# A nanobody against a membrane-anchored protein from Synechococcus: a design notebook

Target, a membrane-anchored protein from unclassified Synechococcus (possibly one domain of it): MASPSNLSQKGSLPKWRFWLPLLLQLGIVLLIPARQALTLAVGTTIYLQTAPVDPYDLLRGRYVTLGYVVARRSTLEQLPGWLPDLETPGILYLRLAPPEGDPTQPWRAIGVSREMPKDLQPEEKVLRGWFDGQQLKLGIEEFFIPEAIGDALEEDIRRYPKATRAEVKVDPWGKAALVGLWVGEHRY

Starting nanobody: QVQLQESGGGLVQPGGSLRLSCAASGSVISDNFAGWYRQAPGKQREPVAISLSDGSTLYAEPVKGRFTISRDNAQNKVYLQMNSLKPEDTAVYYCWLFIPVQPEESWGQGTQVTVSS

The two are predicted to dock like this:
């Protein structure tokens, strides 16, 4: 019997040291797009009131950073379920109810909690995010805009300053995906 | 990945008309922005006409009233009807498509439009 390398495999750990980091890296790269695709496939459409955090983003770039009214600390502090221990940075769950009348209007925040609500009504939805002490980060804060559309979007937001809504898919686990931006009746 | 192929360019006299067509193939998601850019010799590529996800349209000022963008989502085609052509419309016209949810931007290879007597 000829040993391929003079030895059993005891001294040849380099193969798993090479393949394991590579497979982990490949897995990480694939999981993020797959998770987004799942949210898009199974999510329910909701609408959230939003505005650009910095109005000059529309002039500079390929994306605008969006702020959400329901995600502000000032909003969260007024919700049922807010307790002083929620001030510590961490995961929070934001409970939402649909608007009355037009379902394309912004949904309403009706509660906040440290844990996933178990008494959710069928029409209600939950957003899971990271609260940093000032805002709840939902993972939908960037809206990509082609440069050619930036001027038109900026003009619409200036014309309708309180009528900007994000169209969002939210899945049963509280993850959100941004699918569109509405200014009045105009969808981007 | 989406592939874009333009057609319909050519030589035309001032005041004439052309209709550009762009066929999209591959992984085209219906919720997209589509449009046309152009690049004249020695100039930067500029937007000409854009059709947004809701079917609304944006036009560059020099082409308003003369150019009309339209599309056929069932066939994944985008059209640019160019009327009252002027020598300054001479350029390579590029089909453009943007899918916001990915995000993904795609360009065609371009078609030459020449307006000259």
């Amino acid at each position: 019997m000829a040993s391929p390398s003079n030895l059993s495999q005891k001294g040849s750990l380099p193969k798993w040291r090479f393949w394991l980091p590579l497979l982990l890296q490949l897995g990480i790269v694939l999981l993020i797009p797959a998770r987004q695709a799942l949210t898009l496939a199974v999510g329910t459409t909701i609408y959230l009131q939003t505005a650009p955090v910095d109005p000059y983003d529309l002039l500079r770039g390929r994306y605008v950073t969006l702020g959400y009214v329901v995600a502000r600390r000032s909003t969260l502090e007024q919700l049922p379920g807010w307790l002083p221990d929620l001030e510590t940075p961490g995961i929070l769950y934001l409970r939402l109810a649909p608007p009355e009348g037009d379902p394309t209007q912004p949904w309403r925040a009706i509660g906040v909690s440290r844990e996933m609500p178990k008494d959710l009504q069928p029409e209600e939805k939950v957003l899971r995010g990271w609260f940093d002490g000032q805002q709840l980060k939902l993972g939908i804060e960037e809206f990509f805009i082609p440069e050619a559309i930036g001027d038109a979007l900026e003009e619409d937001i200036r014309r309708y300053p309180k009528a900007t809504r994000a169209e969002v898919k939210v899945d049963p686990w509280g993850k959100a995906a941004l699918v569109g931006l509405w200014v009045g009746e105009h969808r981007y | 990945q989406v592939q874009l192929q333009e057609s319909g360019g050519g030589l035309v006299q001032p005041g004439g008309s052309l209709r550009l067509s762009c066929a999209a193939s591959g992984s085209v998601i219906s919720d997209n922005f589509a449009g046309w850019y152009r690049q004249a010799p020695g100039k930067q590529r500029e937007p000409v006409a854009i059709s947004l996800s809701d079917g609304s349209t944006l036009y560059a000022e020099p082409v308003k009233g003369r150019f009309t963008i339209s599309r056929d989502n069932a066939q994944n085609k985008v059209y640019l009807q160019m009327n009252s052509l002027k020598p300054e419309d001479t350029a390579v016209y590029y089909c453009w498509l943007f899918i916001p949810v990915q995000p993904e931007e795609s360009w065609g290879q371009g078609t030459q439009v020449t307006v000259s007597s």

Structures and outcomes alike are computed from models of the interface; none is measured by experiment. Residues are numbered sequentially along each chain.

## 1. Pro103Lys

The first substitution is in CDR3 of the binder. Pro103 rests against the target's Phe144, a nonpolar contact with an aromatic ring. Basically, Pro103Lys pushes predicted binding downward, and the working design stays as it was. The model does not place Lys103 reliably, so its new contacts cannot be read. A likely reason is that lysine brings a positive charge to a spot where the target offers a greasy ring.

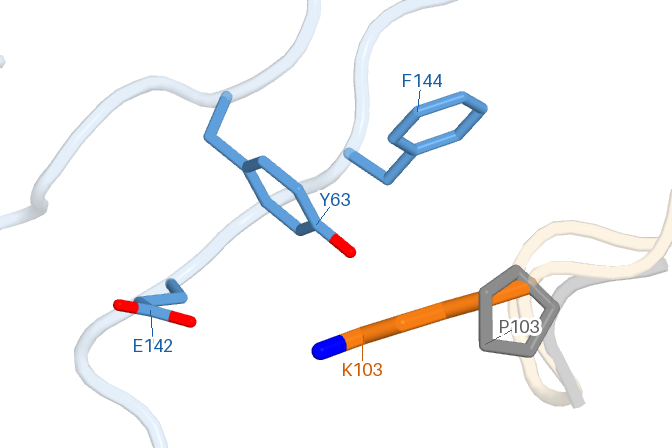
Close-up of Pro103Lys with the target's Tyr63, Glu142 and Phe144; the old side chain is gray, the new one orange and the target's residues blue. In every panel, a dashed line is a polar contact in that particular model; the text counts only contacts that most of the models share.

## 2. Asp54Gly

Asp54 sits in CDR2, where its side chain hydrogen-bonds to the backbone of the target's Arg187 and lies against that residue. With Asp54Gly applied, binding to the target is presumably enhanced, and the substitution is carried forward. Gly54 now meets Arg187 backbone to backbone. Next to it, the side chain of the binder's Ser53 gains hydrogen bonds to Arg187 and to the backbone of Tyr188. There is a cost: Leu52 and Ser56 both lose their contacts with the target's His186. Glycine's small size probably lets the loop settle closer to the target's strand.

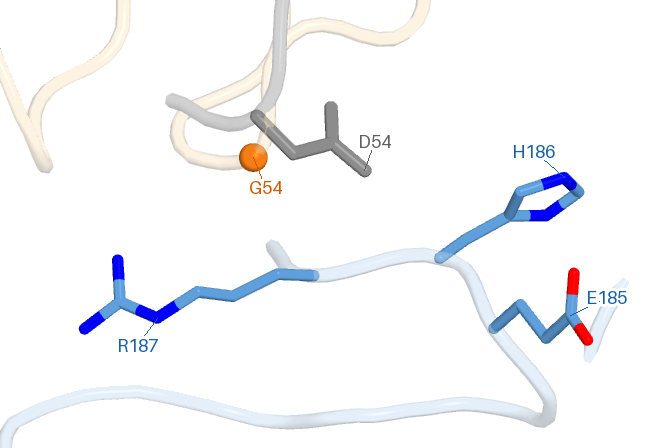
Close-up of Asp54Gly with the target's Glu185, His186 and Arg187.

## 3. Gly54Leu + Pro103Tyr

This variant changes both positions seen so far. In the working design, Gly54 holds its backbone-to-backbone hydrogen bond with the target's Arg187, and Pro103 still covers Phe144. Gly54Leu + Pro103Tyr on the target: probable impairment, and a large one. The working design keeps Gly54 and Pro103. Neither new side chain has a dependable position in the model. Both are much bigger than what they replace, so crowding is a fair guess, but the pair cannot be untangled.

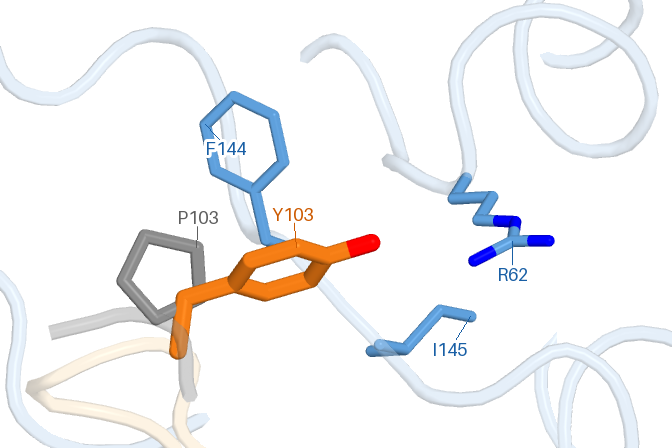
Close-up of Pro103Tyr with the target's Arg62, Phe144 and Ile145.

## 4. Asp31Leu + Ile50Phe

Asp31, in CDR1, pairs its charge with the target's Arg187 in the starting design; in the working design it reaches Arg187 through a backbone hydrogen bond. Ile50, in CDR2, sits against the target's Ile149. Basically, Asp31Leu + Ile50Phe pushes predicted binding downward, so neither substitution is kept. Phe50 does reach further, touching Ala148 as well as Ile149. Leu31, though, has only a faint contact with Arg187, and elsewhere Ser53 loses a hydrogen bond to the backbone of Arg187 while Val101 loses its contact with Val179. The added aromatic surface seems not to repay those losses, though which substitution causes them is unclear.

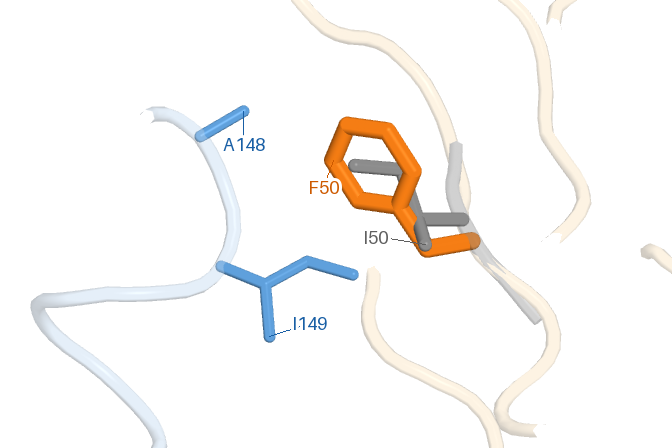
Close-up of Ile50Phe with the target's Ala148 and Ile149.

## 5. Pro100Asp

Pro100 lies in CDR3 and makes a nonpolar contact with the target's Phe143. With Pro100Asp applied, binding to the target is presumably reduced, by a wide margin, and proline stays. The modelled position of Asp100 is too uncertain to interpret. Putting a negative charge beside a phenylalanine ring, with no partner known for it, is the probable fault.

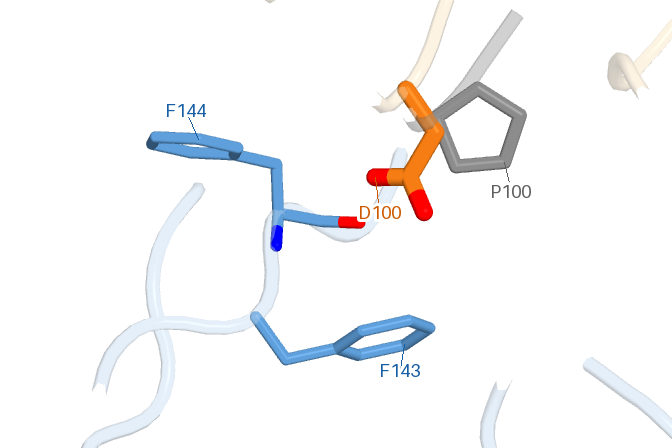
Close-up of Pro100Asp with the target's Phe143 and Phe144.

## 6. Leu58Gln

Leu58, at the far end of CDR2, nestles against the target's Ile149 and Ala152. Leu58Gln on the target: probable impairment, again large. Leu58 remains in the working design. No new contact of Gln58 can be trusted. Glutamine is similar in size to leucine but polar, so the likely problem is a polar group facing a nonpolar patch.

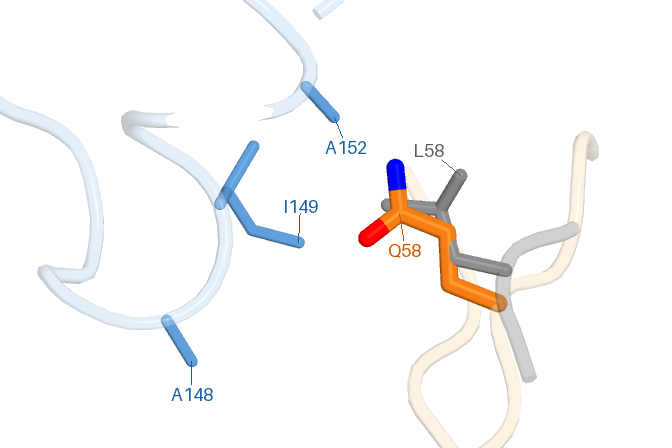
Close-up of Leu58Gln with the target's Ala148, Ile149 and Ala152.

## 7. Ser53Gly + Gly54Arg

These neighbors in CDR2 both face the target's Arg187. The side chain of Ser53 hydrogen-bonds to Arg187 and to the backbone of Arg187 and Tyr188, while Gly54 makes its backbone-to-backbone bond. Basically, Ser53Gly + Gly54Arg pushes predicted binding sharply downward, and the working design is unchanged. The model is unsure where either new residue goes. The variant gives up the serine hydroxyl and also sets a bulky positive charge near the target's own arginine; repulsion there is plausible, but the two effects are not separated.

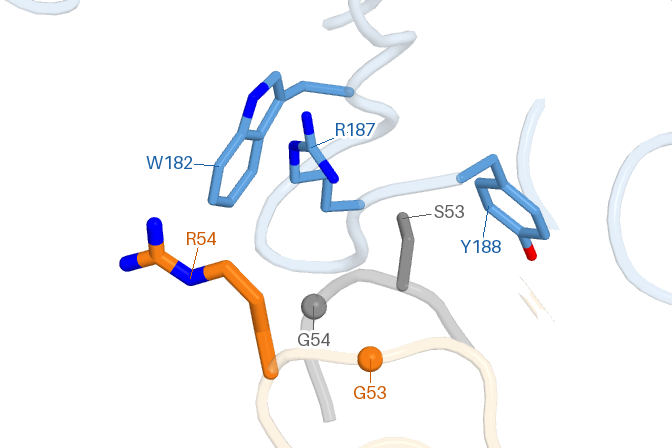
Close-up of Ser53Gly + Gly54Arg with the target's Trp182, Arg187 and Tyr188.

## 8. Val101Gly

Val101 is a CDR3 residue whose side chain fits against the target's Leu40 and Val179. With Val101Gly applied, binding to the target is presumably much reduced, and valine is retained. Gly101 has no well-defined pose. Since glycine has no side chain, the simplest reading is that the nonpolar contact disappears with nothing to replace it.

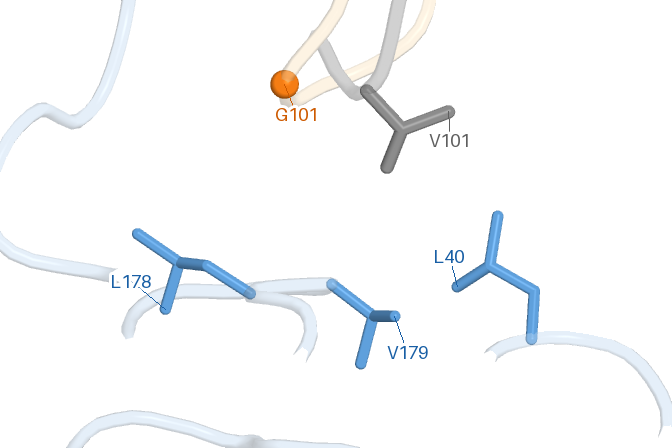
Close-up of Val101Gly with the target's Leu40, Leu178 and Val179.

## 9. Asp31Gly

This variant returns to CDR1, changing Asp31 alone. Its contact in the working design is the backbone hydrogen bond to the target's Arg187. Asp31Gly on the target: probable improvement, and Gly31 joins the working design. The backbone hydrogen bond to Arg187 is still there. That explains why the aspartate side chain can be spared, but the contacts do not show where the gain comes from.

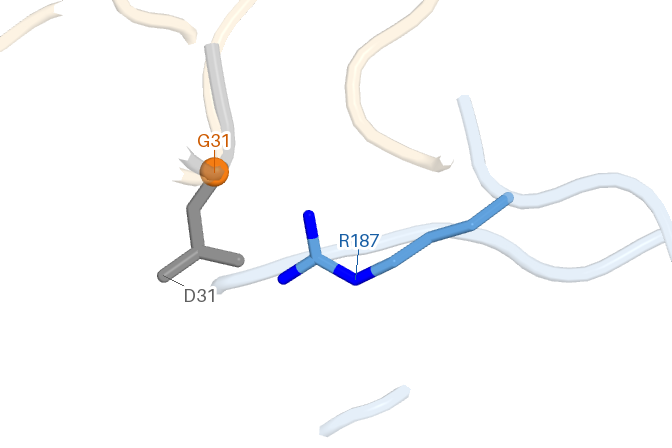
Close-up of Asp31Gly with the target's Arg187.

## 10. Phe98His

Phe98, in the middle of CDR3, covers the target's Phe144, Ile145 and Pro146. Basically, Phe98His pushes predicted binding far downward, so phenylalanine stays. His98 cannot be placed with confidence. Histidine is also aromatic, but it is smaller and more polar, which probably suits this nonpolar surface less well.

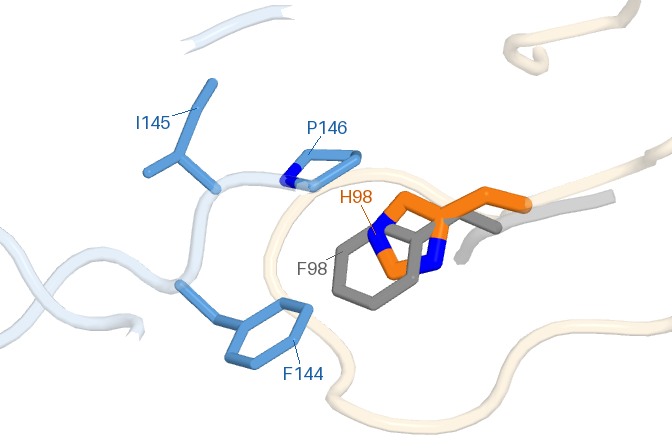
Close-up of Phe98His with the target's Phe144, Ile145 and Pro146.

## 11. Pro100Met + Val101Leu

Two adjacent CDR3 residues change here. Pro100 touches the target's Phe143, and Val101 touches Leu40 and Val179. With Pro100Met + Val101Leu applied, binding to the target is presumably reduced, once more by a large step. Both original residues remain. The new side chains lack a reliable pose. Both are nonpolar, so polarity cannot be the objection; their greater length may fit poorly, though the blame cannot be assigned to one of them.

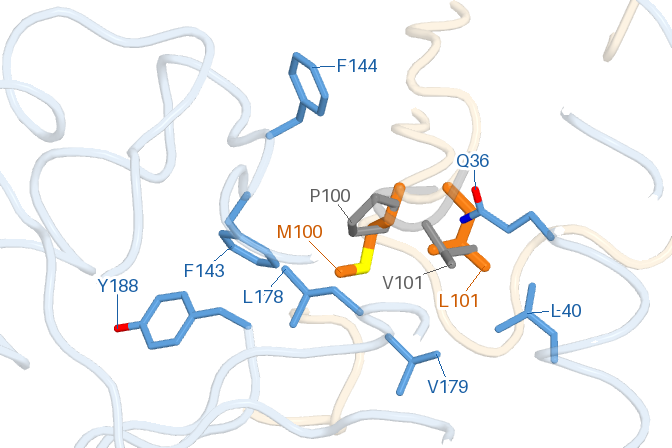
Close-up of Pro100Met + Val101Leu with target residues including Leu40, Phe143, Phe144 and Val179.

## 12. Gln102Gly

Gln102 sits between Val101 and Pro103 in CDR3 but has no lasting contact with the target itself. Gln102Gly on the target: probable impairment, and glutamine is kept. Gly102 makes no steady contact either. The visible change is next door, where Val101 loses its touch on the target's Leu40. That loss may contribute, but the contacts explain the result only in part.

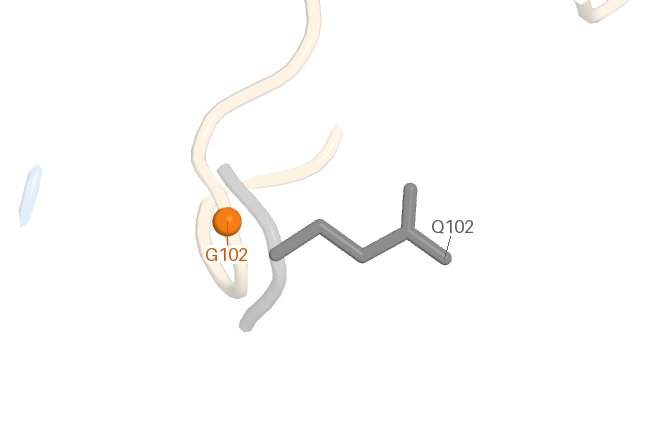
Close-up of Gln102Gly, with no target residue near enough to be drawn.

## 13. Leu52Ala + Phe98Ile

Leu52, in CDR2, lies against the target's Tyr188, while Phe98 still covers Phe144, Ile145 and Pro146. Basically, Leu52Ala + Phe98Ile pushes predicted binding strongly downward, and the working design does not change. Neither Ala52 nor Ile98 is confidently positioned. Both substitutions keep the surface nonpolar but shrink it, and Ile98 also gives up the aromatic ring, so lost contact area is a reasonable suspicion for the pair.

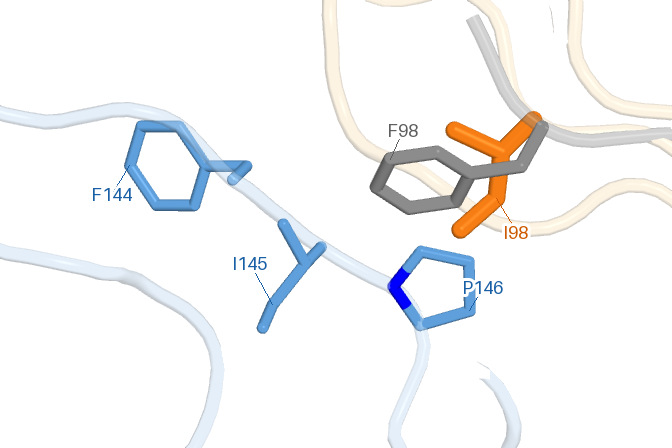
Close-up of Phe98Ile, laid onto the earlier design's pose, with the target's Phe144, Ile145 and Pro146.

## 14. Phe33Leu

Phe33, in CDR1, reaches the target's Pro146, Ile149 and Tyr188. With Phe33Leu applied, binding to the target is presumably maintained; with no clear gain, the working design keeps phenylalanine. Leu33 holds on to Pro146 only. Elsewhere, Ile50 picks up Ala148 and Phe98 lets go of Ile145. Leucine is smaller but still nonpolar, which may be enough here.

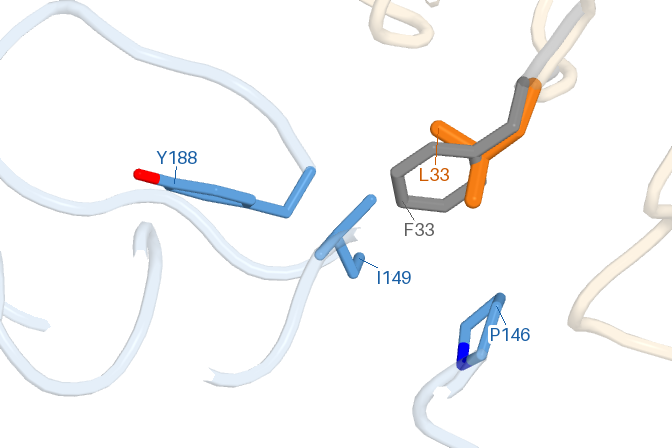
Close-up of Phe33Leu with the target's Pro146, Ile149 and Tyr188.

## 15. Ile29Phe + Ser53Gly

Ile29, in CDR1, has no steady contact with the target. Ser53, in CDR2, uses its side chain to hydrogen-bond to Arg187 and to the backbone of Arg187 and Tyr188. Ile29Phe + Ser53Gly on the target: probable improvement, and both substitutions are carried forward. Phe29 still makes no steady contact, and Gly53 only grazes Arg187 and Tyr188. Meanwhile, Val101 gains a backbone hydrogen bond to the target's Gln36. One new bond against several lost does not clearly account for the gain, and the credit cannot be divided.

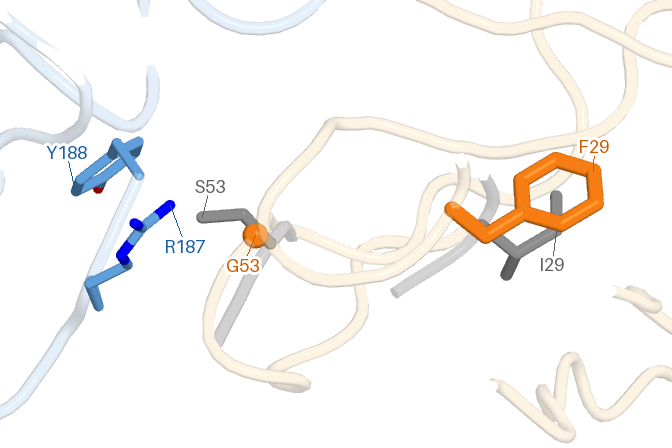
Close-up of Ile29Phe + Ser53Gly with the target's Arg187 and Tyr188.

## 16. Phe98His + Glu104Ile

Histidine is tried again at position 98, now with a second CDR3 substitution. Phe98 covers the target's Phe144, Ile145 and Pro146; Glu104 has no steady contact. Basically, Phe98His + Glu104Ile pushes predicted binding downward, and neither is adopted. This time His98 is placed: it keeps all three of phenylalanine's neighbors and adds a side-chain hydrogen bond to the backbone of Phe144. Ile104 touches nothing steadily. Histidine's polarity may still cost more than the bond returns, but the share due to Ile104 is unknown.

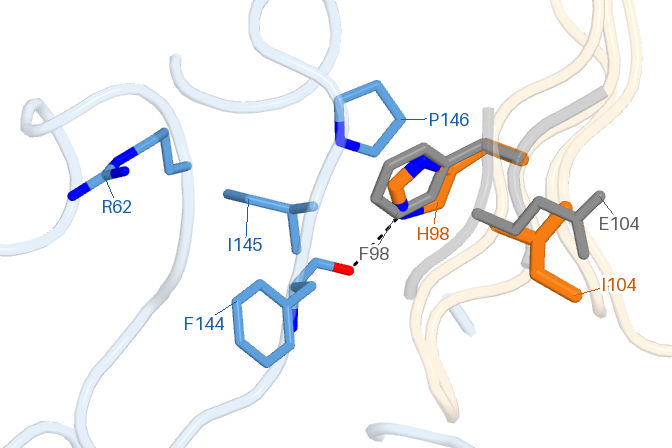
Close-up of Phe98His + Glu104Ile with the target's Arg62, Phe144, Ile145 and Pro146.

## The final design

The best design is the one reached with Ile29Phe + Ser53Gly, which also carries Asp31Gly and Asp54Gly. It is predicted to bind far better than the starting nanobody, with moderate confidence in the modelled interface.

Final nanobody: QVQLQESGGGLVQPGGSLRLSCAASGSVFSGNFAGWYRQAPGKQREPVAISLGGGSTLYAEPVKGRFTISRDNAQNKVYLQMNSLKPEDTAVYYCWLFIPVQPEESWGQGTQVTVSS

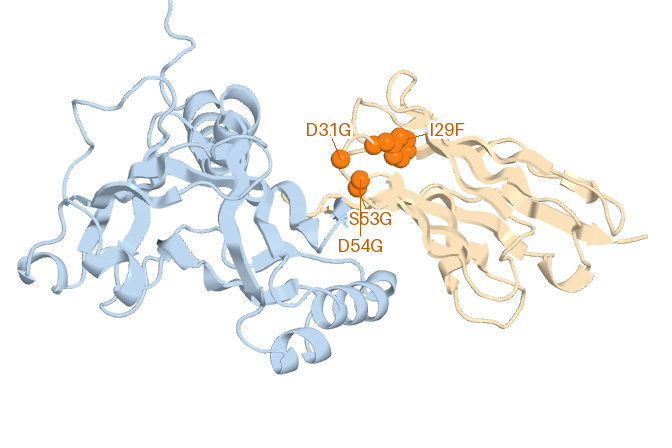
The whole final complex, with the target pale blue, the binder pale orange and the side chains that differ from the start shown as orange spheres.

## What this target wants from a binder

The predictions favor a nonpolar CDR3 surface against the target's Phe143, Phe144, Ile145 and Pro146. Phe98 is best left as a phenylalanine: histidine alone is strongly disfavored, and isoleucine fails in company with Leu52Ala. Pro100 and Pro103 should stay compact and uncharged, since aspartate and lysine there are each disfavored; larger replacements also do badly, though only in combinations. Val101 needs its side chain beside Leu40 and Val179. Glycine is too little, and leucine is doubtful, having been tried only with Pro100Met. Gln102 is worth keeping even without a contact of its own.

In CDR2, Leu58 should remain nonpolar against Ile149 and Ala152. Position 33 in CDR1 is more forgiving, as leucine is expected to do about as well as phenylalanine.

Around Arg187, the predictions favor small residues over charged side chains. Glycine at 31 and at 54 keeps backbone hydrogen bonds to that arginine, and each was favored when tried alone. Bulky residues at 54 accompany large losses, always alongside another change. Glycine at 53 is acceptable together with Phe29, but its own effect remains open.

The things to avoid, then, are charge or added polarity on the nonpolar patches, lost side chains at Val101, and bulk where the loops run close to Arg187.